# A nanobody along a strand of an AMMECR1 domain

An isoleucine on a target strand lay at the center of this site, its backbone hydrogen-bonded to a nanobody loop and its side chain packed against that loop. The target was an AMMECR1 domain-containing protein from Chrysiogenaceae. Nothing here was measured: every structure and effect on binding came from computation.

Target sequence: MEVLQTEYDIPDLRVGLFVTLIKGGQLRGCIGTFLEQPLDQNLQSMACAAAFNDHRFPVLKRDEFDELRIEVTLMSSAFPIKAEDVEVGRHGLIITMGHHKGVLLPQVAVDHRWDRSAFIEHTCIKAGLPAQAYTQSNCCIEAFEAVIVGEEN

Starting nanobody: QVQLVESGGGSVQAGGSLRLSCAASGSTVSNYVMGWFRQAPGKEREGVAALINFLSGAYYANSVKGRFTVSLDNAKNTVYLQMNSLKPEDTALYYCAAMEKTNRIVNSPSSYDYWGQGTQVTVSA

This is the structural model for those sequences.
């Protein structure tokens, strides 16, 4: 956490972010928010949530602290995008239609080797929508970009 | 696709300054995270600084923070690395790189998709 604050100069930034905790090369917690709040506030909140409120994992114990590697994903603001302009490996997607909302990070499409159409379709499915929902006039496609800040092994 | 050409390297005495330029063509640099890397003989390429345009932010390795500054001139489509208070340990081949795919580690060479050929910086005691 101090490395982020000392090596990165992101002035006056309100930013959505994810905190990922890794122990022994394995996911130990990952919680984030798209709510754009001051970096320090979001970082503290999401780090605590990843450590203590990720219900997939036990509450983080004090003796685990020294074994953790921490990654922070910093996200741009979302912007509207046309389906044909989506770039796999660059964009994360947010699809919204009515009360349905789904989000996929950029690496998900890369990891699954999806093309543009598959990426969009799976984001619709993540939102609880039919795969082709993005073709409807009331379906909003937004994109965002991200970087990961953290220590390499 | 973007092509990157570094310039501005050279020899300087310790305590001196140099400004490296990374001229880009084929695409607009503000669309990328733009990184500066360096490689000294017998060492691995290491991240020095980066310009994170979509956050209006920058990264600096601890060894250069306070001495080096990244900046952008949109009109010239050029990224700069201003290097002040240079030390002999700053001697290296300096590279400019562009990150097209995202959600990657800022200071890792493997995160960057396009690379320049490098420009030599030599700092004598």
């Amino acid at each position: 956490m101090e490395v982020l604050q000392t090596e990165y100069d992101i002035p006056d930034l309100r930013v959505g972010l994810f905190v990922t905790l890794i122990k022994g090369g394995q996911l130990r917690g990952c919680i984030g928010t798209f709510l754009e709040q001051p970096l320090d506030q979001n970082l503290q909140s999401m780090a605590c949530a990843a450590a203590f409120n990720d219900h997939r994992f036990p509450v983080l114990k004090r003796d685990e602290f020294d074994e953790l590697r921490i990654e922070v994903t910093l996200m741009s603001s979302a912007f509207p995008i046309k389906a044909e302009d989506v770039e796999v490996g660059r964009h994360g997607l947010i699809i919204t239609m009515g009360h349905h909302k789904g989000v996929l990070l950029p690496q998900v499409a890369v990891d699954h080797r999806w093309d543009r159409s598959a990426f969009i379709e799976h984001t619709c499915i993540k939102a609880g929508l039919p795969a082709q929902a993005y073709t409807q006039s009331n379906c909003c496609i937004e994109a965002f970009e991200a970087v990961i800040v953290g220590e390499e092994n | 696709q973007v092509q990157l050409v570094e310039s501005g390297g050279g020899s300087v005495q310790a305590g001196g300054s140099l400004r490296l330029s990374c001229a880009a063509s084929g695409s607009t640099v503000s669309n990328y995270v733009m990184g500066w890397f360096r490689q000294a003989p017998g060492k691995e390429r290491e991240g020095v600084a980066a310009l994170i345009n979509f956050l209006s932010g920058a990264y600096y390795a601890n060894s250069v923070k306070g001495r080096f500054t990244v900046s952008l001139d949109n009109a010239k489509n050029t990224v700069y690395l201003q290097m002040n208070s240079l030390k002999p340990e700053d001697t290296a081949l300096y590279y400019c790189a562009a990150m097209e795919k995202t959600n990657r580690i800022v200071n890792s060479p493997s995160s960057y998709d396009y690379w320049g050929q490098g420009t030599q910086v030599t700092v004598s005691a």

Numbering runs sequentially along each chain, without an antibody scheme. The binder's CDR3 paired with target Ala146 and Ile148, while CDR2 covered Leu74, Val147 and their surroundings. Each step changed the best design so far, called the reference, and was compared with it.

## CDR3 along the strand

Step 1 was I105Y, replacing a CDR3 isoleucine that packed on target Ile148. The predicted effect was positive, and this became the reference. Tyr105 kept that contact, spread across target Gly150, Glu151 and Glu152, and hydrogen-bonded to Arg69 and Glu71. A broad ring with a polar tip probably suited this greasy patch with charged edges, even though the binder lost some contacts with target Glu7.

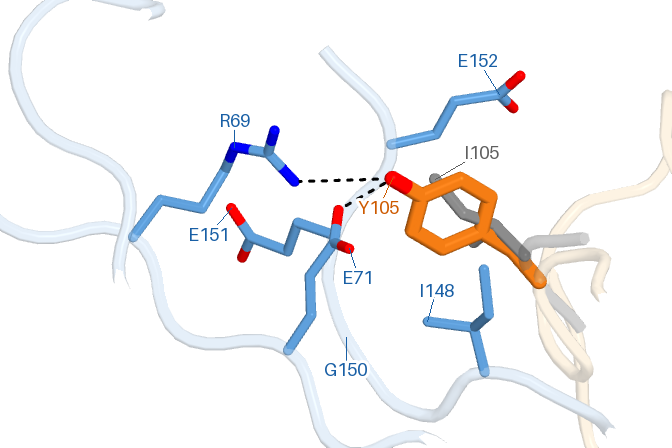
I105Y near target Arg69, Glu71 and Ile148, with the old side chain gray, the new one orange and target residues blue. These views use one predicted model apiece and draw its polar contacts as dashes; the discussion ignores those that don't recur across predictions.

Step 2 combined G57A+N103F. In CDR2, Gly57 grazed target Leu13; in CDR3, Asn103 packed on target Pro106 and hydrogen-bonded to Gln107 and the Ala146 backbone. The pair ranked higher and was carried forward. Phe103 gave up the Gln107 bond but kept the backbone bond and lay against Thr73, Leu105 and Pro106, while Ala57 hardly touched the target. Added nonpolar burial was a plausible cause, but neither change was tested alone.

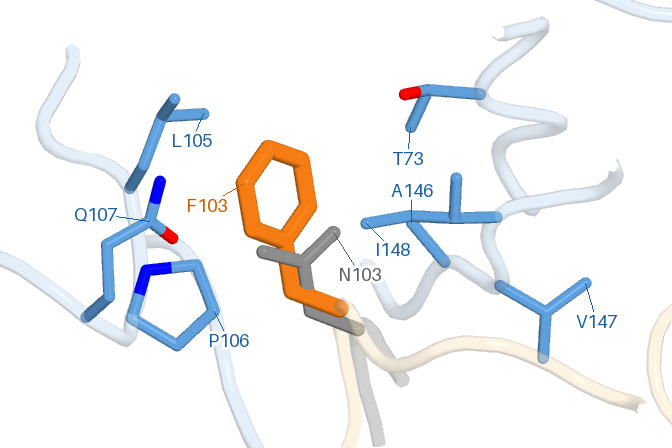
N103F beside target Thr73, Leu105, Pro106 and Gln107.

Step 3 introduced K101R+F103A. Binder Lys101 had packed on target Gly89 and hydrogen-bonded to the Val88 backbone, and Phe103 had covered the Leu105 patch. This design was expected to be a weaker binder. Arg101 only brushed Gly89, and Ala103 lost Thr73 and Leu105. Either loss could have contributed.

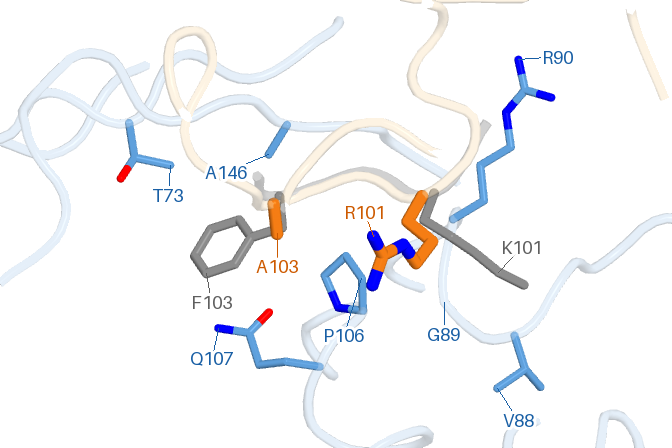
K101R+F103A near target Thr73, Gly89 and Pro106.

Step 4 made K101R alone, replacing the same lysine beside target Val88 and Gly89. The ranking was essentially unchanged, so the reference stayed. Arg101 packed on Gly89 without the Val88 bond. That bond therefore seemed dispensable, pointing to F103A as the likelier cause of the previous drop.

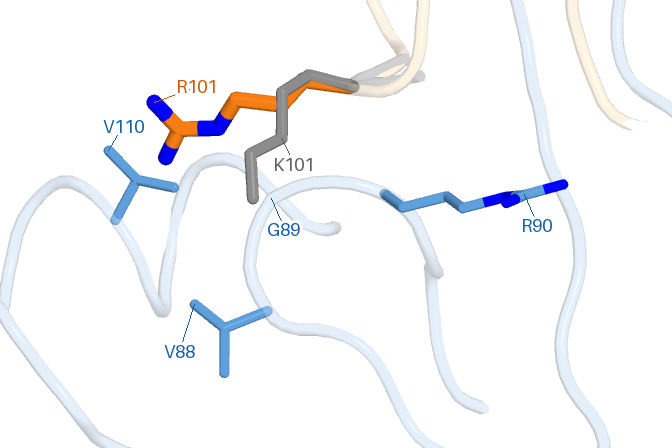
K101R near target Val88, Gly89 and Arg90.

In step 5, R104P replaced a binder arginine whose contact was a backbone hydrogen bond to target Ile148. The predicted effect was negative. Pro104 retained a backbone bond and packed on Val147, but the binder shifted on the target. Proline's rigid ring may have strained the loop, and the change also removed a positive charge.

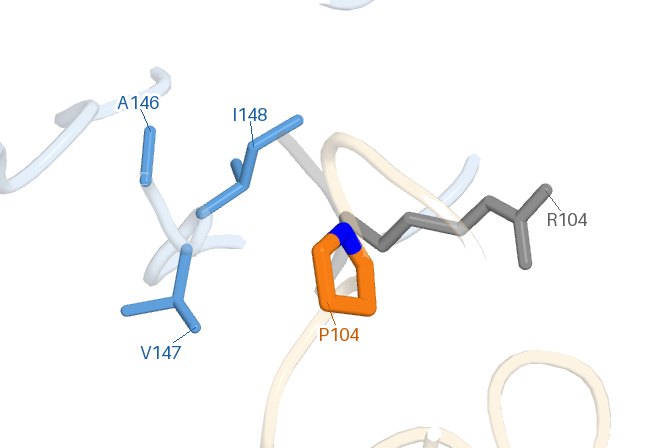
R104P beside target Ala146, Val147 and Ile148.

Step 6, M99F, changed a CDR3 methionine resting on target Val147. It ranked lower. Phe99 still touched Val147, but binder Phe54 lost target Met75 and binder Phe103 lost target Leu105. The stiff ring perhaps displaced its neighbors where a flexible chain had fitted among them.

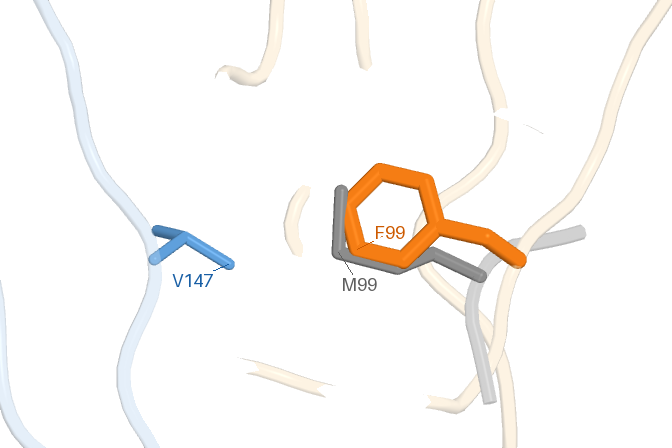
M99F against target Val147.

Step 7 paired T102V+S110R. Binder Thr102 had hydrogen-bonded to the backbone of target Gly89 and Arg90 and packed on Arg90 and Glu145; binder Ser110 barely reached target Glu152. A weaker binder was predicted. Val102 kept the packing but lost both bonds, while Arg110 formed a salt bridge with Glu152. Valine resembles threonine but lacks its hydroxyl, a plausible source of the loss, although the changes were not separated.

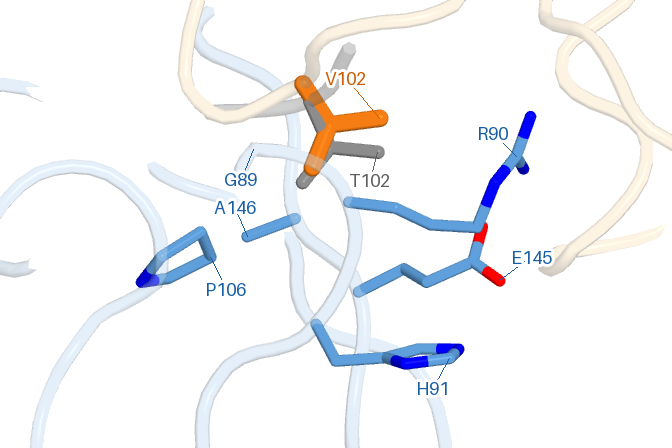
T102V near target Gly89, Arg90 and Glu145.

## The CDR2 edge

Step 8 was Y59T, at a CDR2 tyrosine that packed on target Val149. The predicted effect was neutral, and the change was not kept. Thr59 touched target Tyr8 and Pro11 instead, suggesting that one modest contact could substitute for another here.

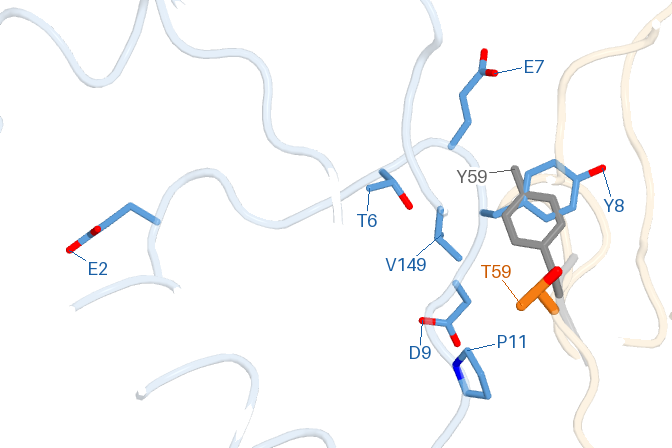
Y59T near target Tyr8, Pro11 and Val149.

## The middle of CDR3

Step 9, F103D, replaced the binder ring lying on target Thr73, Leu105 and Pro106. It ranked about level with the reference, which stayed. Asp103 kept the Ala146 backbone bond, packed on Pro106 and Gln107, and hydrogen-bonded to the Gln107 backbone. This polar contact apparently offset the lost packing, something alanine could not offer. An aromatic ring was thus not essential.

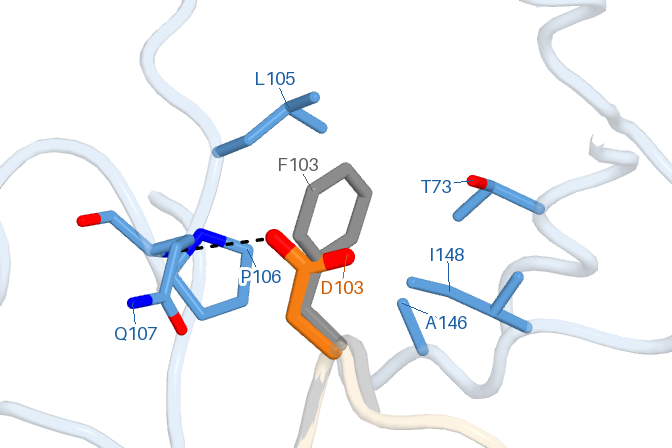
F103D beside target Leu105, Pro106 and Gln107.

Step 10 tried R104V, at the arginine bonded through its backbone to target Ile148. The design ranked lower. Val104 preserved that bond, though binder Lys101 lost its packing on target Gly89. The contacts offered little explanation; branching near the backbone or the missing charge may have mattered.

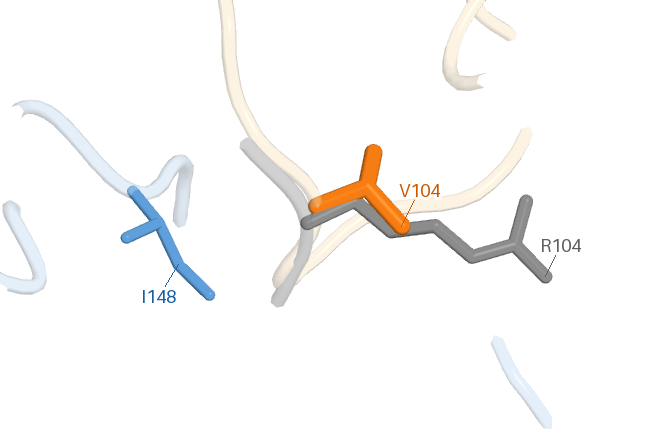
R104V beside target Ile148.

## CDR2 and CDR3 together

Step 11 combined L55I+K101N. In CDR2, Leu55 packed on target Val15 and Leu74, while Lys101 in CDR3 contacted target Val88 and Gly89. Predicted binding hardly moved, and neither change was retained. Ile55 reached the same nonpolar residues, and Asn101 packed on Gly89 without the Val88 bond. Preserved packing probably explained the tolerance.

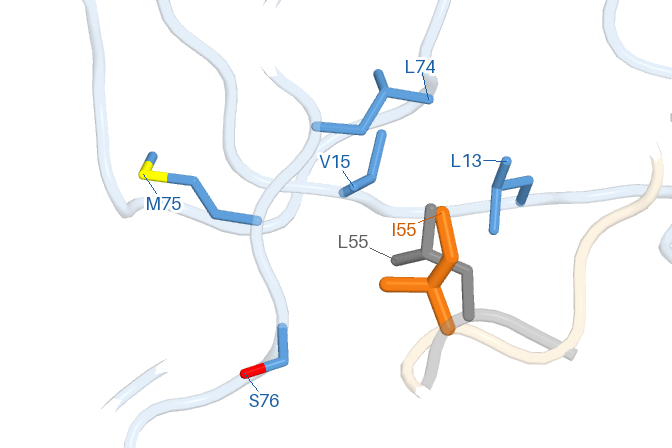
L55I against target Val15 and Leu74.

Step 12, L55A+R104W, changed the leucine on target Val15 and Leu74 along with the arginine paired with target Ile148. The predicted effect was strongly negative. Ala55 only skimmed Leu13 and Val15, and Trp104 kept the backbone bond without adding packing. An uncovered nonpolar patch and a bulky, uncharged replacement for arginine could both have hurt.

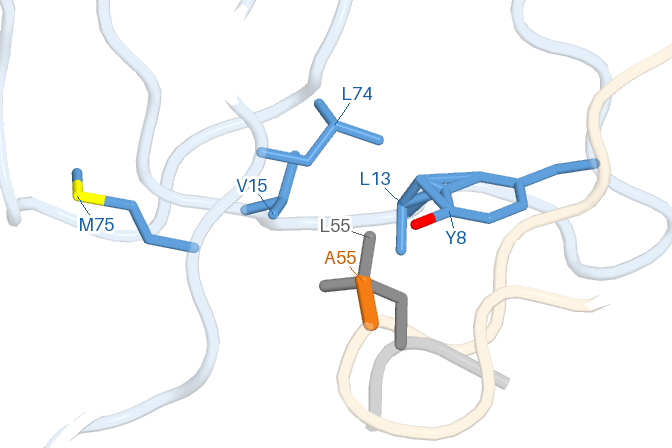
L55A near target Leu13, Val15 and Leu74.

Step 13 was A58R+R104Y. Binder Ala58 had lightly touched target Glu7, Tyr8 and Asp9, and Arg104 had its backbone bond to Ile148. This pair ranked far lower. Arg58 formed no salt bridge despite the nearby acids, and Tyr104 made only the backbone bond. Binder Phe54, Thr102 and Phe103 each lost some packing, hinting at a wider disturbance that could not be assigned to either change.

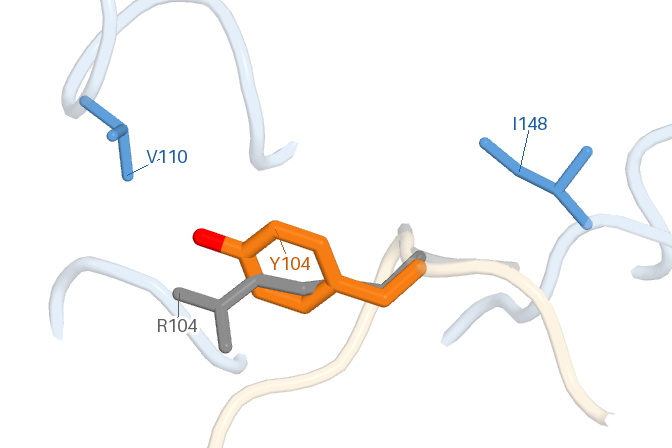
R104Y near target Val110 and Ile148.

## CDR3 and its surroundings

Step 14 made R104K, again at the arginine paired with target Ile148. It was expected to bind about as well as the reference and was not adopted. Lys104 kept the backbone bond, as every substitute had, so that bond could not explain their differences. Only lysine shared arginine's flexibility and positive charge, which may have supported the loop or complemented this acidic target from a distance.

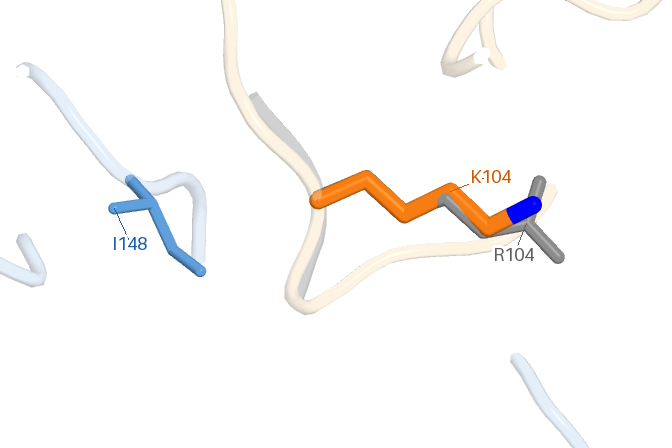
R104K beside target Ile148.

Step 15, E100A, removed a binder glutamate close to the like-charged target Glu87. The ranking stayed about the same, as did the reference. Ala100 made only glancing contact with target Arg90. Any repulsion had probably been mild, perhaps because water screened the charges.

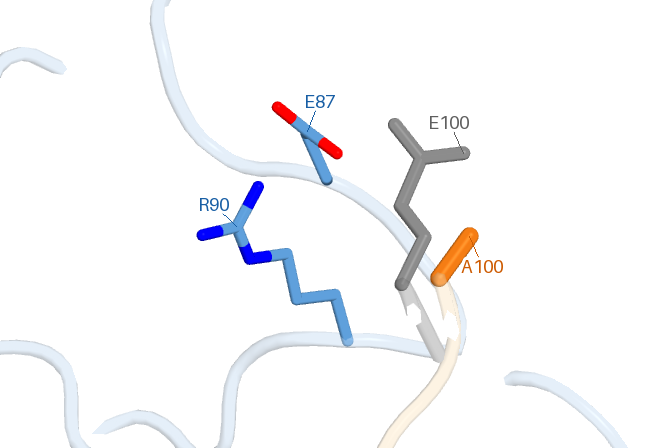
E100A near target Glu87 and Arg90.

In step 16, V106G replaced a binder valine whose backbone hydrogen-bonded to target Ile148. The result was expected to be a weaker binder. Gly106 kept the bond, so lost contacts did not account for this. Valine favors an extended backbone, whereas glycine's freedom may have made the paired conformation harder to hold.

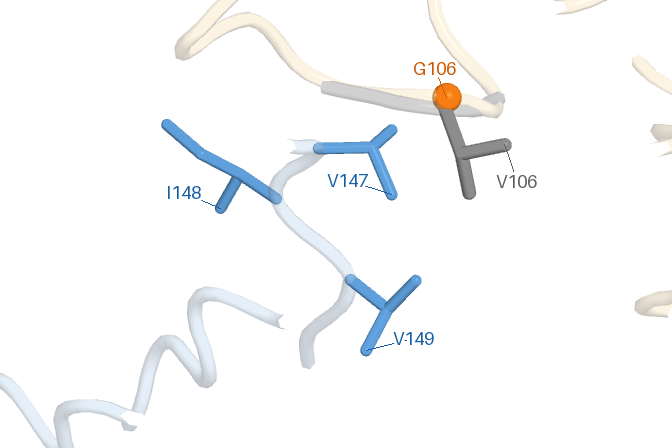
V106G beside target Val147, Ile148 and Val149.

## CDR2 beside Val149

Step 17 was Y59L, at the binder tyrosine resting on target Val149. The predicted effect was negligible, and the change was set aside. Like threonine, Leu59 contacted target Tyr8 and Pro11, again suggesting that this position did not need a ring.

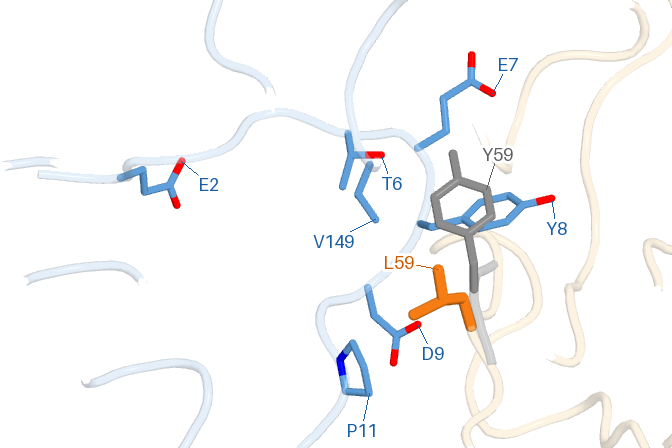
Y59L near target Tyr8, Pro11 and Val149.

## What the site favors

The best design overall was the reference from step 2. It carried G57A+N103F+I105Y, ranked far higher than the start and had a confidently predicted interface.

Final nanobody: QVQLVESGGGSVQAGGSLRLSCAASGSTVSNYVMGWFRQAPGKEREGVAALINFLSAAYYANSVKGRFTVSLDNAKNTVYLQMNSLKPEDTALYYCAAMEKTFRYVNSPSSYDYWGQGTQVTVSA

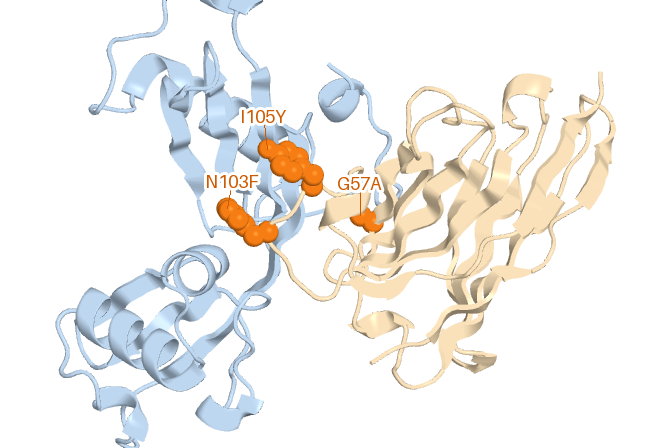
The final complex, with the target pale blue, the binder pale orange and side chains that differ from the start as orange spheres.

The predictions favored a CDR3 paired backbone to backbone with target Ala146 and Ile148. Tyrosine at binder position 105, covering Ile148 and reaching Glu71, gave the only gain traceable to a single change. Position 103 accepted either phenylalanine packing on target Leu105 and Pro106 or aspartate bonding to Gln107. Position 104 favored a long, positive side chain, with flexible methionine preferred at 99 and valine at 106. Less directly, the paired changes supported a hydrogen-bonding threonine at 102 and leucine or isoleucine at 55. In CDR2, Phe54 packed against the target strand but was never varied.

Binder positions 59, 100 and 101 tolerated the substitutions tried. The predictions argued against proline or valine at 104, phenylalanine at 99 and glycine at 106. With less certainty, since they came in pairs, they also disfavored aromatic rings at 104, valine at 102 and alanine at 55 or 103.